# Side-chain swaps in a minibinder against the trigger factor PPIase domain

A tyrosine on a β-strand stood out in the target site, with a cluster of phenylalanines and several polar loop residues nearby. The target was the FKBP-type PPIase domain of trigger factor from Neisseria meningitidis serogroup B, and the binder was a helical 90-residue minibinder. All structures and effects described here were computed by structure prediction rather than measured.

Target sequence: GDRVIIDFEGKIDGEPFAGGASKNYAFVLGASQMLPEFEAGVVGMKAGESKDVTVNFPEDYHGKDVAGKTAVFTITLNNVSEATLP

Starting binder sequence: SNYTKEEMEEFIKKYGLYEEARKKAKEIGVSDEIFEQVVEIVLNNAGKDMFARIKGINAFAEKLPPEEAEKFKKAVEEFFVIVDEKLAQQ

Co-folded model of the target and the binder:
């Protein structure tokens, strides 16, 4: 999958939470390291675009402070590049 | 992605990813001593989601001066990218 660099800030009931925000965070789309709703929100974004993505944390989510809660993430796509293949 | 720490360590060794990550960490300005913590964070969190990874990064980064914390965060994130890209090729 493509390598992306994003800014994001997540809020639950209007309040930021630990681990819910980052700037210039780099990751690879399609590597299955994130919640499906978050990743789906990033797929198809264009560089420079910002949008809000709603994520429902599973009840059994490993982070107890957020499990079963709904967050709204404001995501900005800063850069996207194609994966380098061997 | 439900990789044990041991499975992740073996994968990283098999494909020479330590060397690639160490080179990137040096370019960022992370010392060899701090790189040991980069490796620990990656081994413990590579099989987890982005939010768990960020919490793992921040738990150590908050112990560092701001400039060093930023370099540490970048080095960990780049190592995650190296691992994620290699996994995607398998």
């Amino acid at each position: 999958g493509d390598r992306v660099i994003i800014d994001f800030e997540g809020k639950i009931d209007g309040e930021p939470f630990a681990g819910g925000a980052s700037k210039n965070y780099a990751f690879v789309l399609g590597a299955s390291q994130m919640l499906p709703e978050f990743e789906a929100g990033v797929v198809g974004m264009k560089a420079g675009e910002s949008k809000d993505v709603t994520v429902n944390f599973p009840e059994d989510y490993h982070g107890k402070d957020v499990a079963g809660k709904t967050a709204v993430f404001t995501i900005t796509l800063n850069n996207v590049s194609e994966a380098t293949l061997p | 992605s439900n990789y044990t720490k041991e499975e992740m360590e073996e994968f990283i060794k098999k494909y020479g990813l330590y060397e690639e990550a160490r080179k990137k960490a040096k370019e960022i300005g992370v010392s060899d001593e701090i790189f040991e913590q980069v490796v620990e964070i990656v081994l413990n969190n590579a099989g987890k989601d982005m939010f768990a990874r960020i919490k793992g990064i921040n738990a150590f980064a908050e112990k560092l001066p701001p400039e060093e914390a930023e370099k540490f965060k970048k080095a960990v994130e780049e190592f995650f990218v190296i691992v994620d890209e290699k996994l995607a090729q398998q």

In the starting model, binder helix 4 set Met50, Phe51 and Ile54 against a hydrophobic patch that included target Phe8, Tyr25, Phe38 and Phe57. Binder helix 5 ran along the target strand from Tyr25 to Val28. Each trial applied one or more swaps to the incumbent, the best design up to that point.

## Trial 1: E85S

After E85S, predicted affinity held, and the incumbent was retained. Glu85 in binder helix 5 had rested against target Val28, which the shorter serine only grazed. That contact appeared to contribute little.

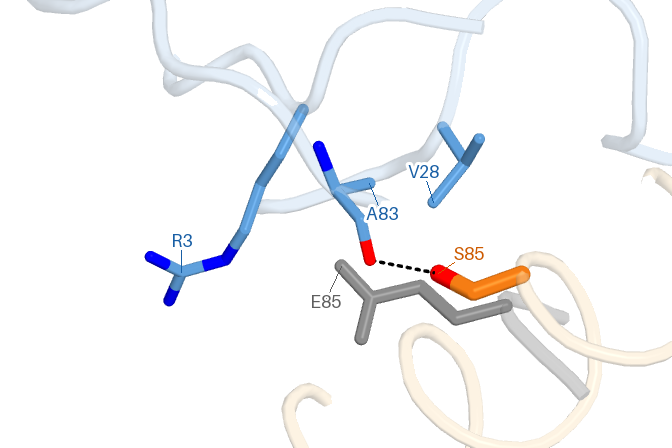
E85S near target Arg3 and Val28, with the old side chain in gray, the new one in orange and target residues in blue. The close-ups each come from a single predicted structure, whose polar contacts are dashed; the text goes by what most predictions agree on, which may be fewer bonds.

## Trial 2: K48Y, M50P, K55M and Q89E

In silico, the affinity of the K48Y, M50P, K55M and Q89E variant declined relative to the incumbent. Binder Met50 had contacted target Phe8, Tyr25, Met34 and Phe38 and shared a backbone hydrogen bond with Gln33. The variant could not be placed reliably. Proline, with little reach and no backbone NH, was a plausible cause, but the swaps were not tested separately.

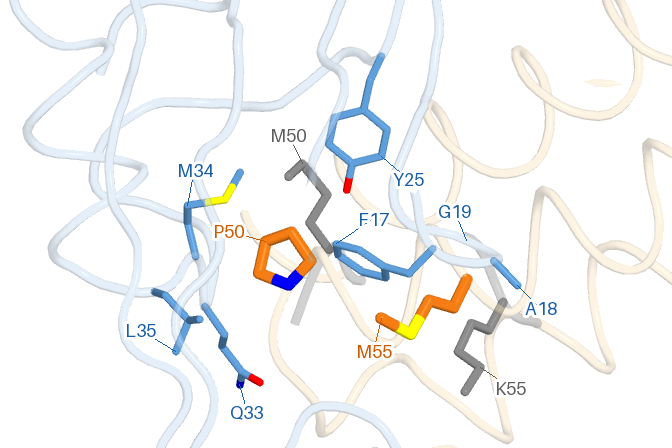
M50P and K55M with target Ala18, Gly19, Tyr25, Gln33 and Met34.

## Trial 3: D49I, R53Y, E78D and L87D

Bearing D49I, R53Y, E78D and L87D, the binder was predicted to bind far less strongly. Binder Asp49 had hydrogen-bonded to target Tyr61 and His62, which an isoleucine side chain cannot do, and binder Glu78 had formed a salt bridge with target Arg3. Disturbing either could have mattered, although the new pose was too uncertain to tell.

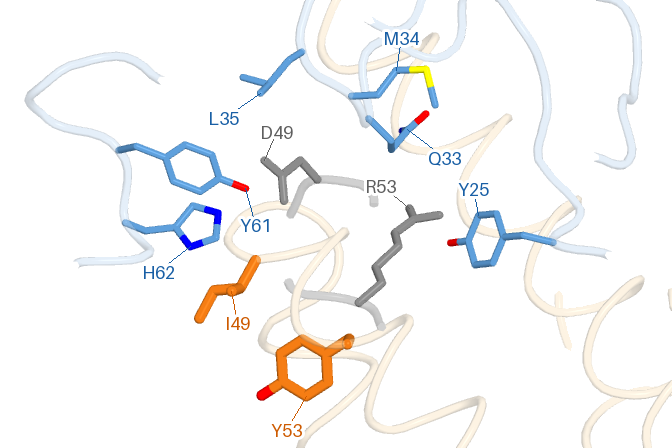
D49I and R53Y, overlaid on the earlier pose, with target Tyr25, Gln33, Tyr61 and His62.

## Trial 4: I54Y

For the binder carrying I54Y, modelled association was strongly disfavored relative to the incumbent. Ile54 in helix 4 had fitted against target Phe8, Gly19 and Tyr25, whereas the variant had no dependable pose. The long, rigid phenol was probably too large for that space.

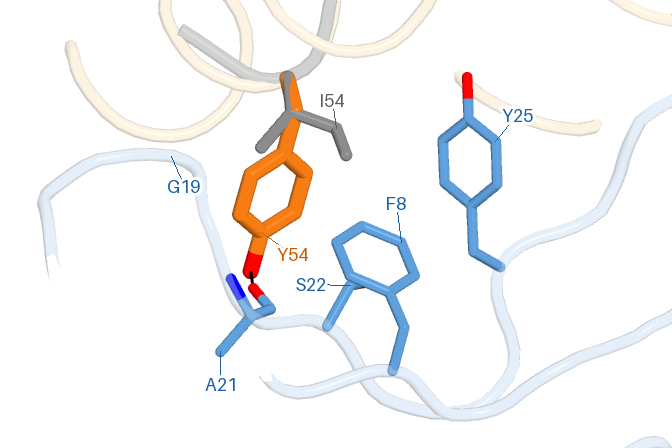
I54Y with target Phe8, Gly19, Ser22 and Tyr25.

## Trial 5: A88L

As a result of A88L, predicted affinity increased greatly, and the variant became the incumbent. Ala88, near the end of binder helix 5, had only brushed target Gly1. Leucine reached the target loop at Gly30 and Ala31, suggesting that added nonpolar contact secured this end of the helix.

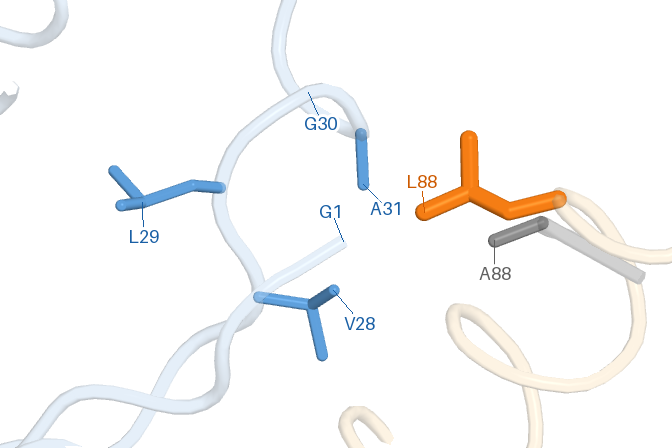
A88L with target Gly1, Gly30 and Ala31.

## Trial 6: E77L

In silico, the E77L variant's affinity improved over the incumbent, and the swap was carried forward. Both side chains lay against target Tyr25 from helix 5, but leucine presumably suited the aromatic ring better by covering it without a charged group. The gain came although binder Phe51 lost contact with target Phe38.

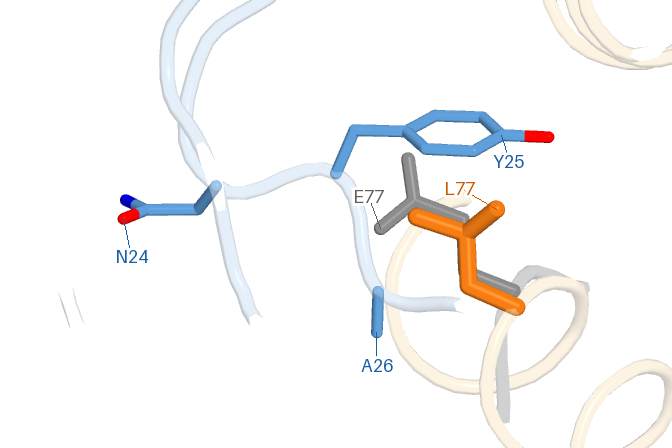
E77L with target Asn24, Tyr25 and Ala26.

## Trial 7: K48R

Bearing K48R, the binder was expected to bind with about the same strength, and the swap was not kept. Lys48, in a binder loop, had skimmed target Gln33. Arginine preserved the charge and added only a glancing contact with target His62.

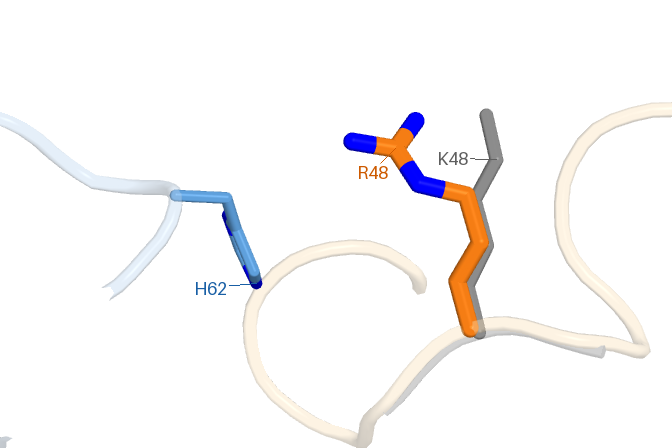
K48R with target His62.

## Trial 8: K73F, E78L, E85Q and L88F

For the binder carrying K73F, E78L, E85Q and L88F, predicted association was heavily disfavored relative to the incumbent. Binder Lys73 had hydrogen-bonded to target Ser22 and the Lys23 backbone, a role that phenylalanine cannot fill. The other swaps, also in helix 5, altered contacts with target Arg3, Val28, Gly30 and Ala31. No trustworthy pose emerged, and no single swap could be blamed.

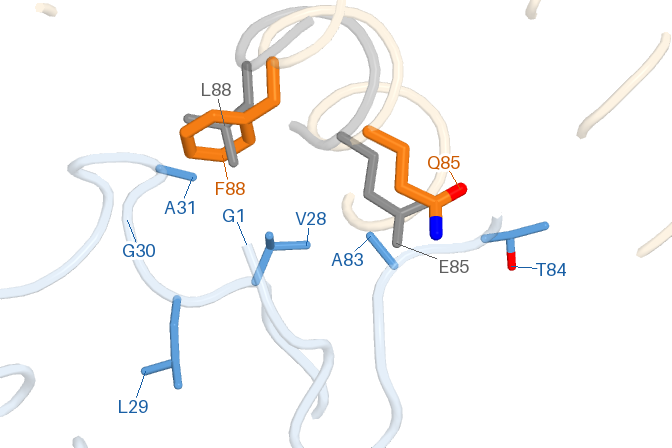
L88F and E85Q, overlaid on the earlier pose, with target Val28, Gly30 and Ala31.

## Trial 9: K48R and E78L

With K48R and E78L together, computed affinity held, leaving the incumbent in place. Binder Arg48 again stayed peripheral. Leu78 gave up the salt bridge to target Arg3, but binder Glu85 formed one instead, which may explain why the loss was tolerated.

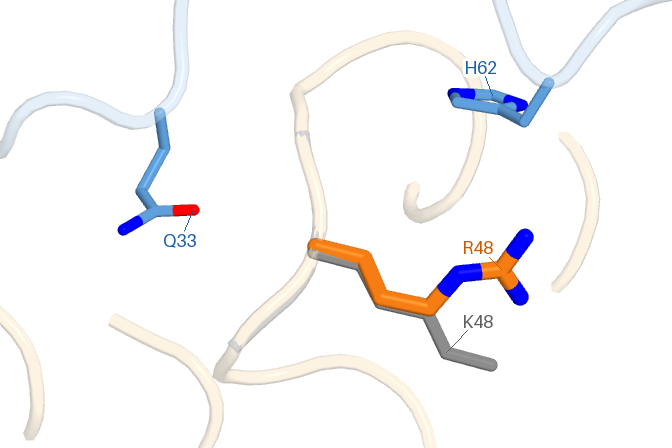
K48R with target Gln33 and His62.

## Trial 10: A21G, M50F, F51L and E78Y

In silico, the affinity of the A21G, M50F, F51L and E78Y variant improved, making it the incumbent. Binder Phe50 kept the methionine's contacts and also reached target Phe73, which binder residue 51 had previously touched. The smaller Leu51 lay against target Phe57 and Tyr61. Binder Tyr78 scarcely met target Arg3, which again paired with Glu85, and binder position 21 made no lasting target contact. Moving the ring from position 51 to 50 may have filled the aromatic patch better, but that change was not isolated.

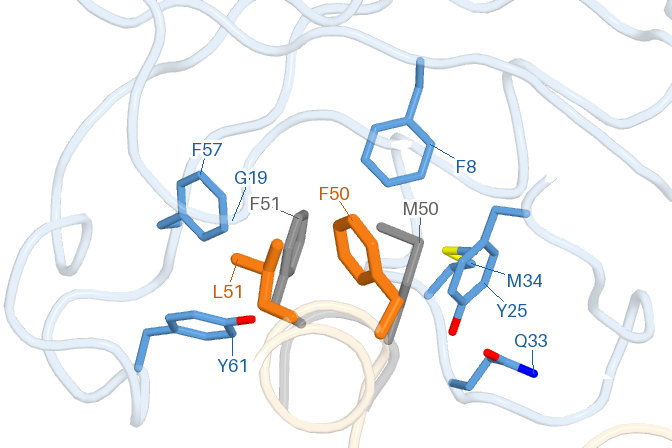
M50F and F51L with target Phe8, Tyr25, Met34, Phe57 and Tyr61.

## Trial 11: R53H

Bearing R53H, the binder was predicted to bind much less strongly. In the incumbent, Arg53 of helix 4 leaned on target Gln33 and hydrogen-bonded to it. Histidine bonded to target Tyr25 instead, while binder Asp49 lost its bond to His62, Lys73 its bond to Ser22, and Phe50 its contact with target Phe73. A new salt bridge from binder Lys55 to target Asp65 did not compensate. The shorter side chain seemed to shift how the binder sat.

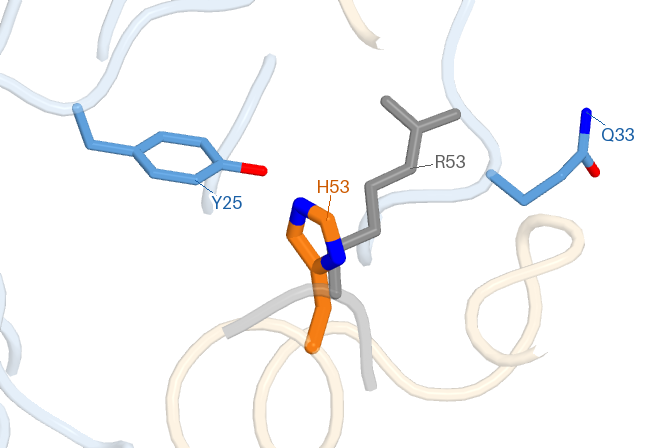
R53H with target Tyr25 and Gln33.

## Trial 12: L77P

For the binder carrying L77P, computed association was far less favorable than for the incumbent. Leu77 had covered target Tyr25, and the variant could not be positioned with any certainty. Proline probably both removed that cover and distorted binder helix 5.

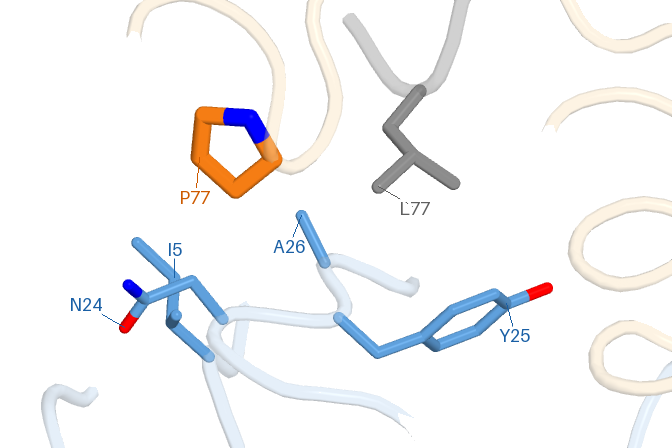
L77P, overlaid on the earlier pose, with target Asn24, Tyr25 and Ala26.

## Trial 13: D49W and I82E

As a result of D49W and I82E, predicted affinity decreased sharply. Binder Trp49 spread over target Gln33, Met34, Leu35 and Tyr61 but lacked the aspartate's hydrogen bonds to Tyr61 and His62. Binder Glu82 gained a salt bridge to target Arg3, while binder Arg53 and Lys73 lost their hydrogen bonds to the target. The new contacts apparently could not replace the old polar ones, though each swap's share remained unresolved.

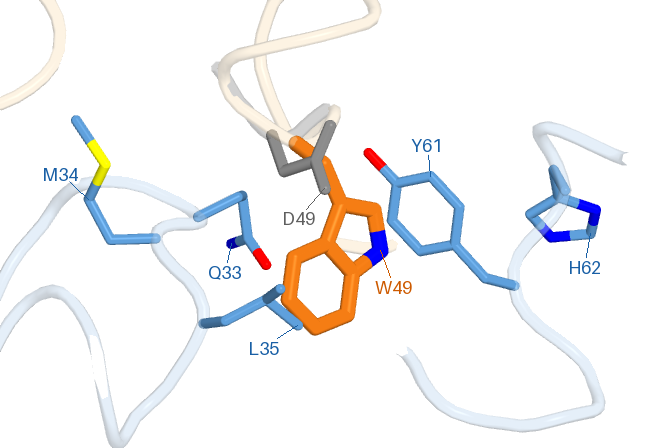
D49W with target Gln33, Met34, Leu35, Tyr61 and His62.

## Trial 14: I54L and L88A

In silico, the affinity of the I54L and L88A variant improved over the incumbent, and both swaps were kept. Binder residue 54 moved from target Phe8 and Tyr25 to Ser22, and the restored Ala88 only grazed target Ala31. Binder Leu51 now reached target Phe8, and Phe50 exchanged target Phe73 for Leu35. Target Gln33 bonded to the backbone of binder Gly47 in place of Phe50 and Arg53.

Because leucine at 88 had helped greatly before, repacking around Leu54 was the likelier source of the gain. Neither swap was tried alone in this background, however.

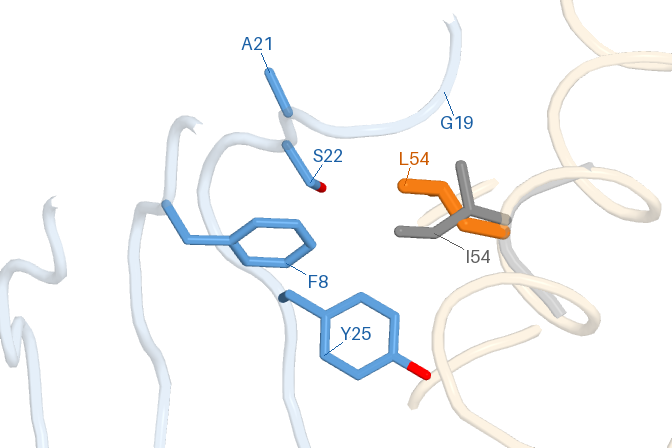
I54L with target Phe8, Ser22 and Tyr25.

## Trial 15: L77S

Bearing L77S, the binder was expected to bind far more weakly. Unlike leucine, serine hardly reached target Tyr25. Hydrogen bonds from binder Lys73 to target Ser22 and Lys23, and from binder Gly47 to Gln33, also disappeared. Packing at position 77 thus appeared to support polar contacts elsewhere.

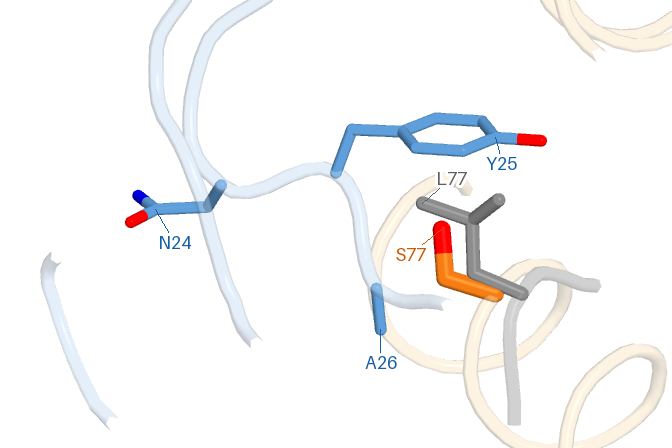
L77S with target Asn24, Tyr25 and Ala26.

## Trial 16: L51R

For the binder carrying L51R, modelled association was strongly disfavored relative to the incumbent. Leu51 had nestled among target Phe8, Phe57 and Tyr61. Arginine turned toward target Phe17, Gly19 and Val66, bonding to the Ala18 backbone and pairing with Asp65. Binder Phe50 also lost target Phe38, amid other rearrangements. Vacating the aromatic patch probably cost more than the new polar contacts returned.

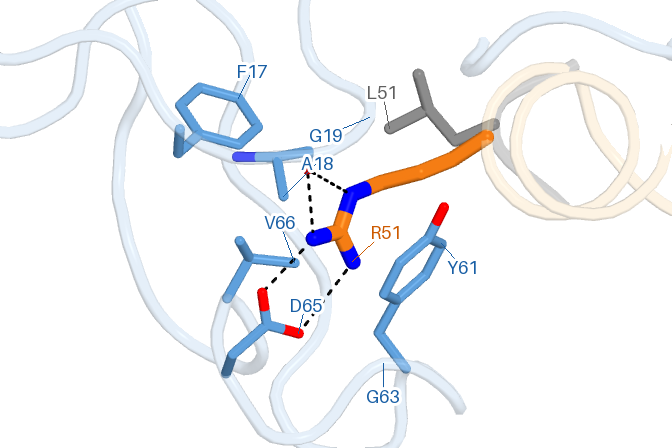
L51R with target Phe17, Ala18, Tyr61, Asp65 and Val66.

## Trial 17: D84W

As a result of D84W, computed affinity fell steeply. Asp84 in helix 5 had touched target Ala31 and hydrogen-bonded to Ser32. Tryptophan lay against Ala31 and Gln33 without that bond, and binder Gly47 and Asp49 lost their respective bonds to target Gln33 and His62. The bulky ring may have pushed the binder out of register with these loops.

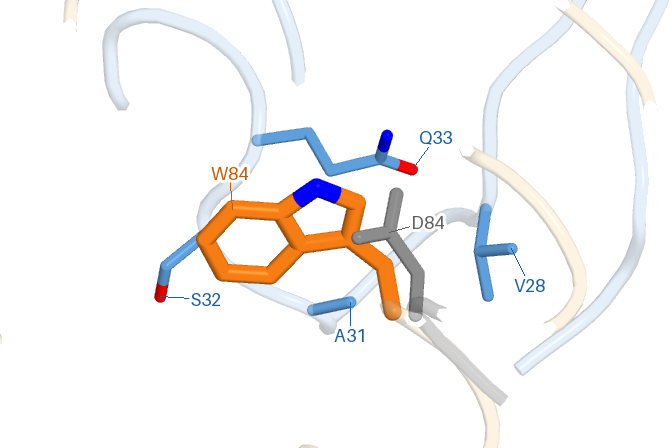
D84W with target Ala31, Ser32 and Gln33.

## Trial 18: L77A

In silico, the L77A variant's affinity declined greatly relative to the incumbent. Alanine lost target Tyr25 and only brushed Ala26, and the same hydrogen bonds vanished as with serine. Since alanine is nonpolar and favors helices, insufficient side-chain reach was the simplest explanation for both results.

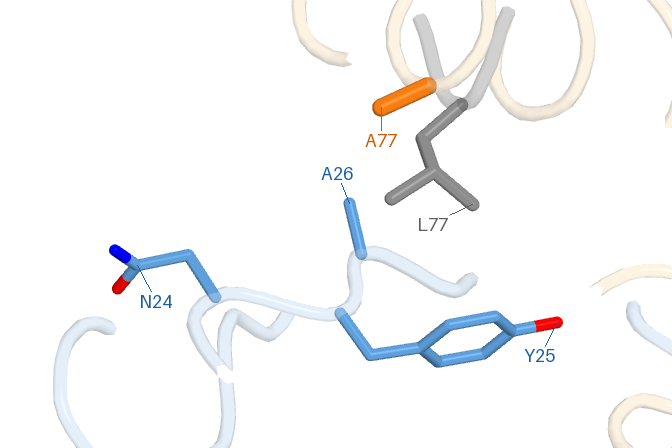
L77A with target Asn24, Tyr25 and Ala26.

## Trial 19: A46S

Bearing A46S, the binder was predicted to bind with essentially unchanged strength, and the incumbent stood. At this binder loop position, alanine and serine both made only marginal contact with target Gln33, so the added hydroxyl seemed to have little to engage.

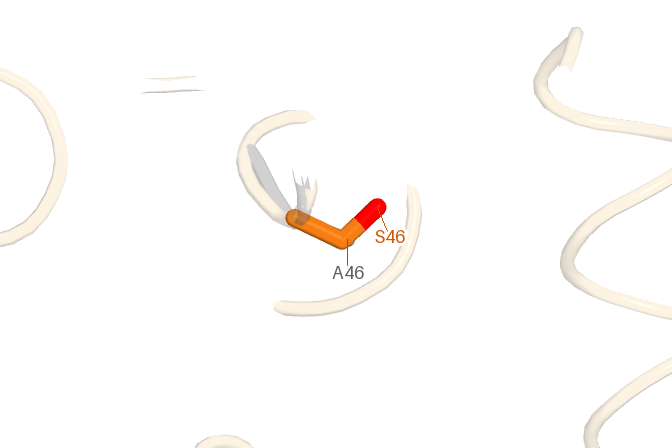
A46S, with no target residue near enough to be drawn.

## The resulting design

The best design overall came from trial 14 and differed from the start by A21G, M50F, F51L, I54L, E77L and E78Y. Its interface was modelled with confidence, and its predicted binding was far better than that of the starting design.

Final binder sequence: SNYTKEEMEEFIKKYGLYEEGRKKAKEIGVSDEIFEQVVEIVLNNAGKDFLARLKGINAFAEKLPPEEAEKFKKAVLYFFVIVDEKLAQQ

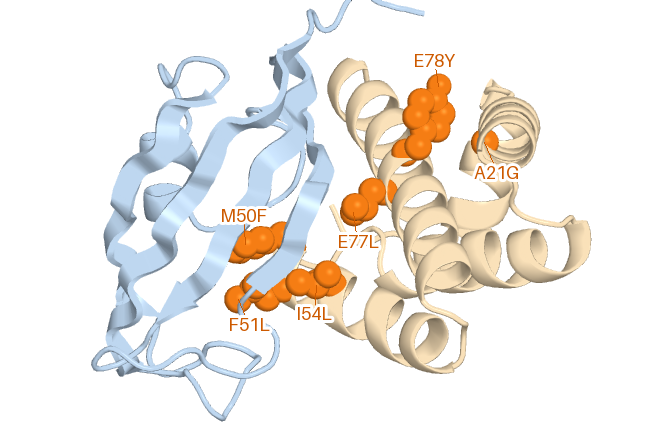
The whole final complex, with the target in pale blue, the binder in pale orange and side chains that differ from the start as orange spheres.

## What the target wanted from a binder

The predictions favored a hydrophobic center on binder helix 4. Phe50 lay against target Phe8, Tyr25, Met34, Leu35 and Phe38, Leu51 against Phe8, Phe57 and Tyr61, and an aliphatic residue at 54 beside Ser22. All of these arrived in combined swaps, so their individual merits remained inferred. The clearest preference was at binder position 77, for a side chain long enough to cover target Tyr25, with leucine preferred to glutamate. Binder Val81 continued the packing along that strand, although it was never varied.

Around this center, the predictions favored polar partners for the target's rim: binder Asp49 for Tyr61 and His62, Lys73 for Ser22 and the Lys23 backbone, Asp84 for Ser32, and the Gly47 backbone for Gln33. A glutamate at either binder position 78 or 85 could pair with target Arg3, and arginine was much preferred to histidine at binder position 53. Leucine at 88 helped greatly in one background but was absent from the best design, and conservative swaps at 46 and 48 made little difference.

The predictions disfavored small residues or proline at binder position 77, arginine at 51, tyrosine at 54 and tryptophan at 84. Variants that replaced Asp49 with a hydrophobic residue also fared poorly, though always alongside other swaps. New peripheral salt bridges did not rescue designs that had lost central packing or established hydrogen bonds.